The target is the phytocyanin domain, a cupredoxin, from Helianthus annuus.

Target sequence: MPYLKLNLVAVTIIVMAYMHVSTMVRPSLHFVGGIEGWVPPPEPNYYEKWVKGEKFLKYDTAIFIFDTGSHTLAEVTKEAYDTCNTTNPIYIDTWGPAAVELDTVGVHFYICTMHCKSGQKITVDVKPRNDTF

Starting nanobody, numbered sequentially along the chain: QVQLQESGGGLVQAGGSLRLTCALSERSDNLLMLGWFRQPPGKEREFVASLDISNGTTHYTDSVKGRFTISRDNAENTLYLQMNSLKTEDTAVYYCAALLRPSDGSTRPKFYWGQGTQVTVSS

Folding the sequences together gives this model.
């Protein structure tokens, strides 16, 4: 919706998409944390509030903008997320920016291994992509 | 594998304009995003602007919104950054970036970078 309220460029993009009567709905990008990016949050529950404005579908990509050396991106189990246990992440990126393709429906847990206890953590609930034509 | 080559950097007075160009070596069906990042002196690389390939939407960091415009020429396989009303704080090495899904069956997208082009804005 917001993209459709923009200038003439947005109108042109809508026209081009209209010409592509396809059975496939294209994946979207999500810039985690919006203007703040991937940082210790400016307030409690910042990432919880941010995710409420997002709809994560299977095959979308989450983009984490952060400075290399100052932050990390790790996917962890729910238990590790709740306790900020950084010892055995499912996967970790130490180089920013990092991207994650959301290829599995369900709830995924991400932390910064350096600032998890400061609230740099996010829960991403990936929904099925019901792409019918 | 895609390679990116930036050009168009240089010295410009505050309030001036500059257009950066990024030539991509090949096309890819796995291209997810094209973008510009910058590294100011003594600071880490920071996001400037992006273009979502699937739907053409753009994103800008707040400090450049309204002054910078990202665009793409599909025929020339080229990404641009038009920078207007330049400020001294825009001084940085500017990097072109591409985000691609790897063709080897991996599901983890990767960023590919150019070598950078210096932009210096003098007062």

All structures and binding outcomes here are computed predictions, and none has been checked by experiment.

Q: What happens when the starting nanobody takes S50D in CDR2 and L99F in CDR3?

A: The pair brings a large predicted loss, so the starting design remains the current lead. Binder Ser50 only grazes target Phe31, while binder Leu99 rests against Ile63 and Ala99 on the target's strands. The variant cannot be placed reliably, leaving its contacts unknown. A charge beside an aromatic ring or a bulkier group in a snug site could each be costly, but the two effects cannot be separated.

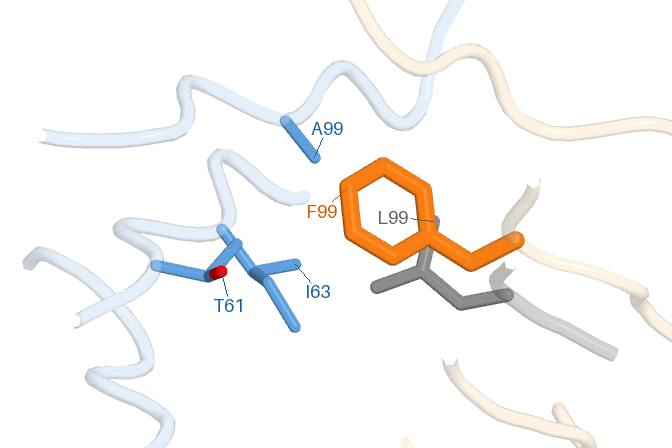
L99F is shown with target Thr61, Ile63 and Ala99, with the old side chain in gray, the new one in orange and target residues in blue. Throughout, dashed lines are the polar contacts of just the one model drawn; the description keeps to bonds found in a majority of the models.

Q: How does the binder fare with T57V in CDR2 and T107Q in CDR3?

A: It shows a predicted loss. Binder position 57 makes no lasting target contact as threonine or valine. Binder Thr107 brushes target Glu101 and Asp103, and glutamine keeps only the light touch on Glu101. Nearby, binder Arg101 stops packing against target Glu101, and binder Arg108 loses its hydrogen bond to target Tyr91. This suggests a disturbed CDR3, though neither substitution can be blamed alone.

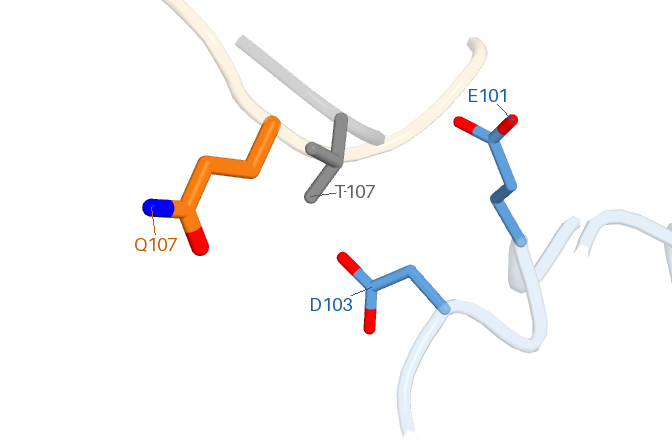
T107Q is shown beside target Glu101 and Asp103.

Q: What does R101Q in CDR3 do?

A: A large predicted loss follows. Binder Arg101 lies against Glu101 on a target strand and forms a salt bridge with it. The shorter, neutral glutamine offers only a hydrogen bond, and the bond from binder Arg108 to target Tyr91 also disappears. A polar contact apparently cannot replace arginine's combination of charge and packing.

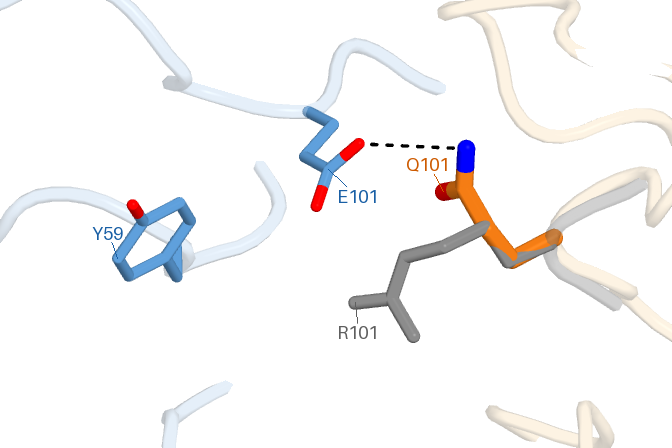
R101Q appears with target Tyr59 and Glu101.

Q: What is the effect of S50Y in CDR2?

A: The result is a predicted loss. Where serine scarcely reaches target Phe31, tyrosine presses against both Leu29 and Phe31 of the target. However, binder Arg108 loses its hydrogen bond to target Tyr91. The ring may shift how the binder sits, so that added local contact comes at a price elsewhere.

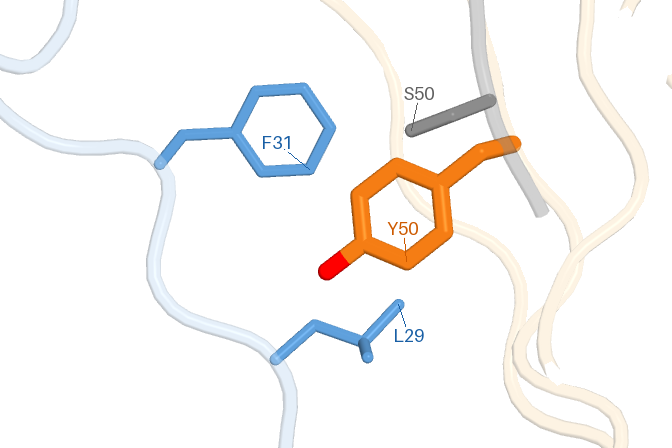
S50Y is drawn with target Leu29 and Phe31.

Q: How do R101N and F111Y, both in CDR3, perform together?

A: They produce a large predicted loss. In the current lead, binder Arg101 pairs with target Glu101, and binder Phe111 covers target Pro97 and Ala98. No dependable binding arrangement emerges for the variant. Asparagine gives up charge and reach, while tyrosine adds a hydroxyl near a nonpolar patch. Given R101Q, the first substitution might be enough to explain the loss, and the effect of F111Y is unresolved.

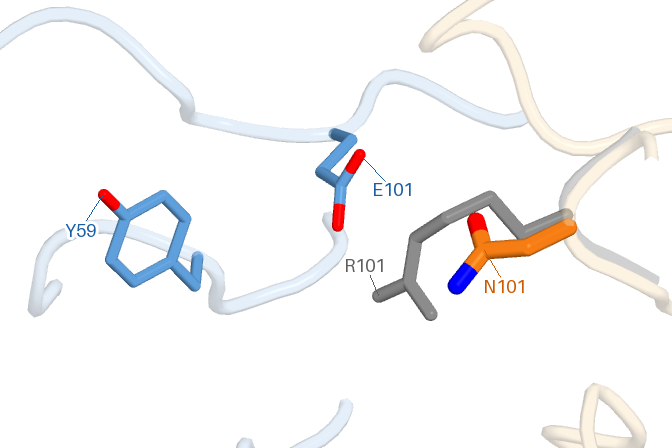
R101N is shown with target Tyr59 and Glu101, with the variant overlaid on the earlier design's pose.

Q: What comes of D52L in CDR2?

A: The predicted loss is large. Binder Asp52 sits against target Leu29, so leucine might seem a natural partner, yet the model finds no trustworthy placement for the variant. Aspartate may serve a polar or loop-shaping role that a hydrocarbon side chain cannot fill.

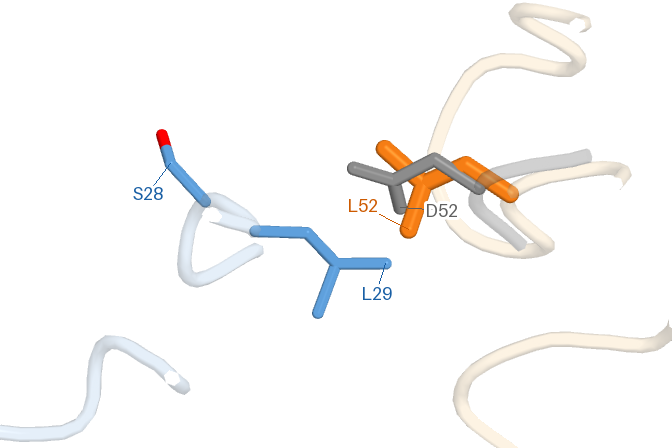
D52L is shown near target Ser28 and Leu29.

Q: How does R101F in CDR3 compare with the current lead?

A: It gives a predicted loss. Phenylalanine still lies against target Glu101 but cannot form the salt bridge, and binder Ser54 loses its hydrogen bond to the backbone of target Pro27. The setback is smaller than with glutamine, which suggests that packing matters here alongside charge.

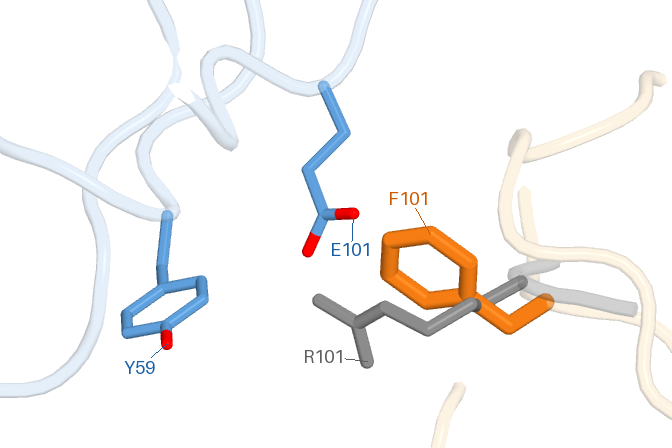
R101F is drawn beside target Tyr59 and Glu101.

Q: What follows from T107P in CDR3?

A: This is a predicted gain, and the variant becomes the current lead. Threonine's faint contacts with target Glu101 and Asp103 give way to a hydrogen bond between the backbones of binder Pro107 and target Glu101. Proline has no amide hydrogen, so its carbonyl must be the acceptor. Its ring restricts the backbone and may hold the loop in a shape suited to meeting the target strand.

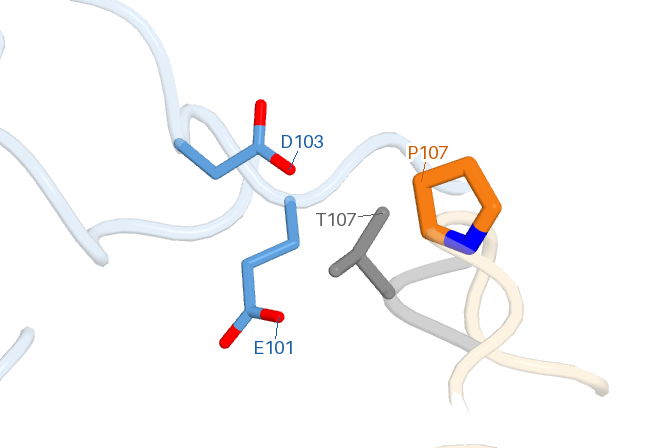
T107P appears with target Glu101 and Asp103.

Q: With Pro107 in place, what do S54A and T57G in CDR2 do?

A: Together they yield a predicted gain, and both are carried forward. Binder Ala54 keeps the backbone hydrogen bond to target Arg26 but lacks serine's bond to the backbone of target Pro27. Binder position 57 has no persistent target contact before or after. The contacts do not explain the gain. Glycine may let the loop settle more comfortably, but neither substitution is tested alone.

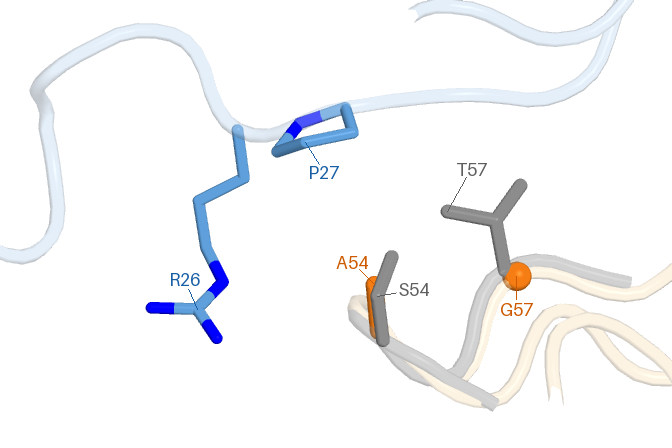
S54A and T57G are shown with target Arg26 and Pro27.

Q: How does the current lead respond to L99T in CDR3?

A: It suffers a large predicted loss. Leucine fits against target Ile63 and Ala99, whereas threonine only skims the alanine. Binder Phe111 picks up contact with target Ala99, without making up the difference. Threonine is probably too short and polar for this hydrophobic patch. The earlier variant containing L99F hints that shape matters too, though it carries a second substitution.

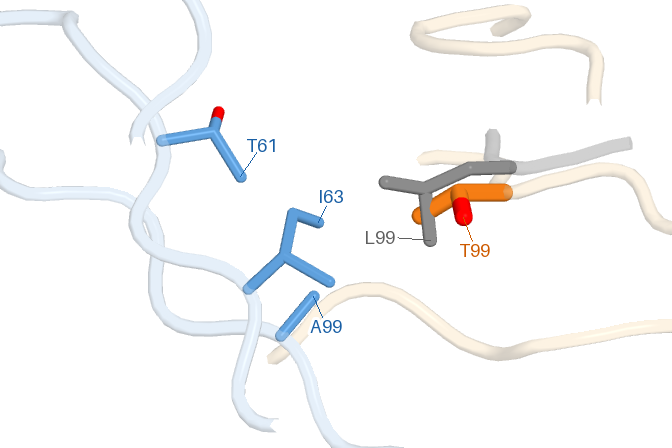
L99T is drawn with target Thr61, Ile63 and Ala99.

Q: What results from combining L32Y in CDR1 with N55L in CDR2?

A: The outcome is a large predicted loss. Binder Leu32 lightly touches target Leu29 and Thr61, while tyrosine instead hydrogen-bonds to target Glu101. Binder Asn55 grazes target Pro27 and Ser28, while leucine leans on target Arg26.

Other contacts rearrange as well. Binder Met33, Phe47 and Phe111 gain packing with target Phe31, Ile65 and Ile63, respectively. Binder Arg101, Pro109 and Phe111 lose it with target Glu101, Val100 and Ala98, respectively. The new contacts seem a poor trade for the original seating of CDR3, and either substitution could be responsible.

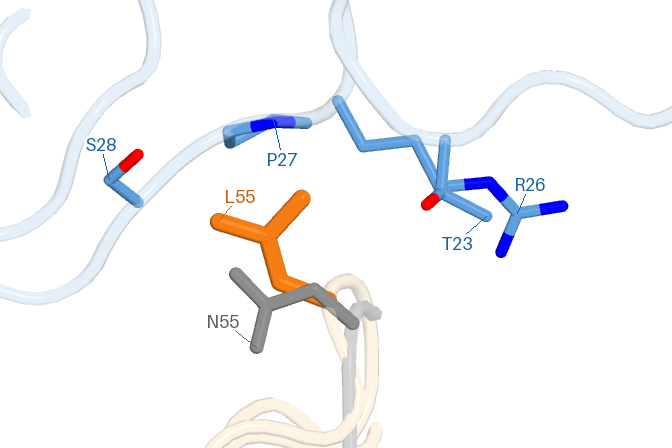
N55L is shown with target Thr23, Arg26, Pro27 and Ser28.

Q: What does M33I in CDR1 change?

A: It causes a large predicted loss. Binder Met33 nestles against target Leu29, and with isoleucine the binder's position becomes uncertain. Both side chains are hydrophobic, but methionine is long and flexible, while isoleucine branches next to the backbone. The site plausibly depends on that reach and flexibility.

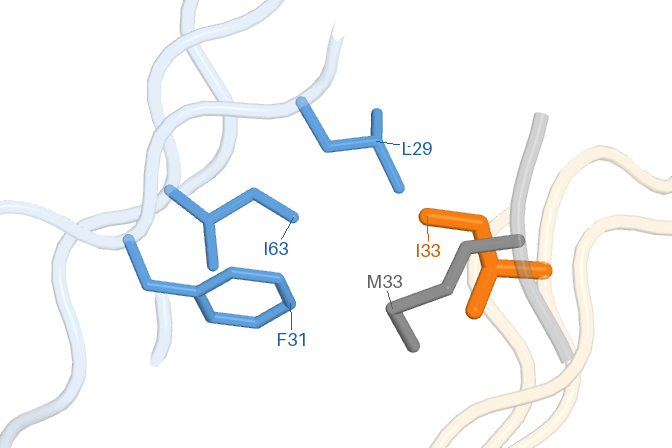
M33I appears with target Leu29, Phe31 and Ile63.

Q: How does F111V in CDR3 turn out?

A: A large loss is predicted. The ring of binder Phe111 lies over target Pro97 and Ala98, where a loop meets a strand. The variant has no reliable modeled complex from which to read contacts. Valine is likely too small to replace the broad aromatic face, a surface that generally pairs well with proline.

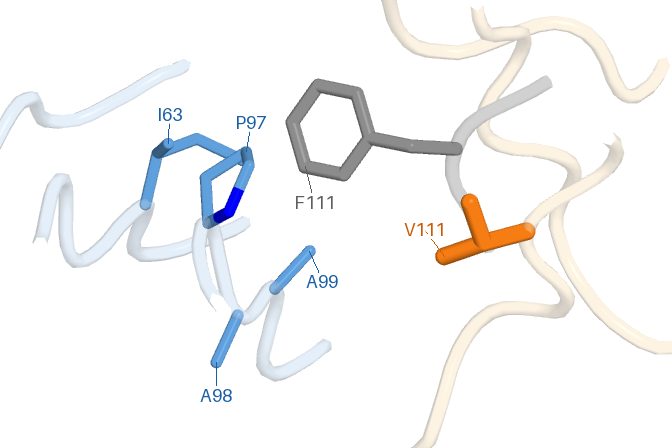
F111V is drawn with target Ile63, Pro97, Ala98 and Ala99.

Q: What is the consequence of D52K in CDR2?

A: Reversing the charge leads to a large predicted loss. In the current lead, binder Asp52 both contacts target Leu29 and hydrogen-bonds to its backbone. The lysine variant cannot be positioned with confidence. Lysine is longer, and its charged side chain cannot accept a hydrogen bond. Since leucine also fares badly, this position seems to call for a short acceptor.

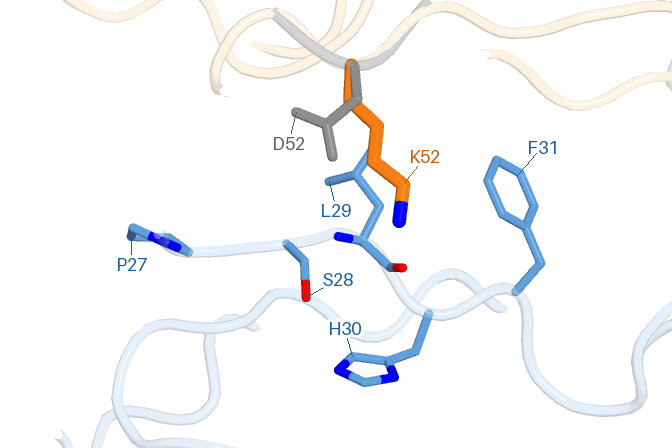
D52K is shown with target Pro27 through Phe31, with the variant overlaid on the earlier design's pose.

Q: What happens with L32I in CDR1?

A: A predicted gain makes this variant the current lead. Leucine and isoleucine both make only glancing contact with target Leu29 and Thr61, so the contacts offer no explanation. Branching near the backbone might steady CDR1 and help position the neighboring binder Met33.

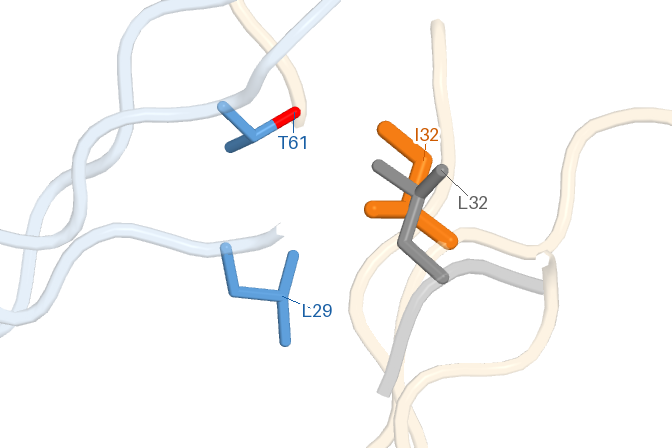
L32I appears beside target Leu29 and Thr61.

Q: How does I32V at the same position compare?

A: Predicted binding is essentially unchanged, and the current lead keeps Ile32. Isoleucine brushes target Leu29 and Thr61, whereas valine settles more firmly against Thr61, and binder Pro107 gains contact with target Asp103. These additions bring no clear benefit. The tie fits the idea that the branching shared by isoleucine and valine is what helps.

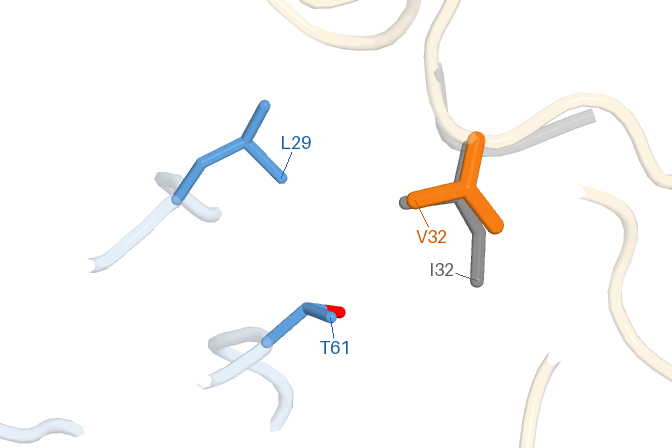
I32V is drawn with target Leu29 and Thr61.

The best design overall carries L32I, S54A, T57G and T107P. It shows a large predicted gain over the start, and its interface is modeled with confidence.

Final sequence: QVQLQESGGGLVQAGGSLRLTCALSERSDNLIMLGWFRQPPGKEREFVASLDIANGGTHYTDSVKGRFTISRDNAENTLYLQMNSLKTEDTAVYYCAALLRPSDGSPRPKFYWGQGTQVTVSS

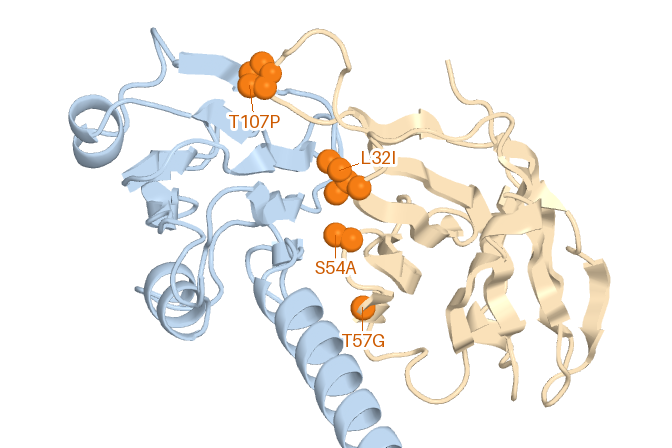
The whole final complex is shown with the target in pale blue, the binder in pale orange and the side chains that differ from the start as orange spheres.

Against this target, the predictions favor a binder that covers the nonpolar strand surface with well-fitted side chains and meets Glu101 with a positive charge. In CDR3, that means a long, cationic Arg101, an aliphatic Leu99 against target Ala99 and an aromatic Phe111 over target Pro97 and Ala98. Around target Leu29, they favor the binder's flexible Met33 and short, hydrogen-bonding Asp52.

Other modeled contacts are never varied, so their preferences are unknown. Binder Pro109 spans target Ala99 to Glu101, binder Phe37 and Trp113 meet target Pro97, and binder Phe47 and His59 meet target Phe31.

The predicted gains come at the margins of this core: proline at binder position 107, isoleucine at 32 with valine about equal, and Ala54 with Gly57 as a pair. The predictions argue against removing the charge at binder position 101, shrinking 99 or 111, putting isoleucine at 33, replacing Asp52 with a hydrophobic or positive residue, or placing tyrosine at 50. Added contact alone is a poor guide, especially when it disturbs the way CDR3 meets the target.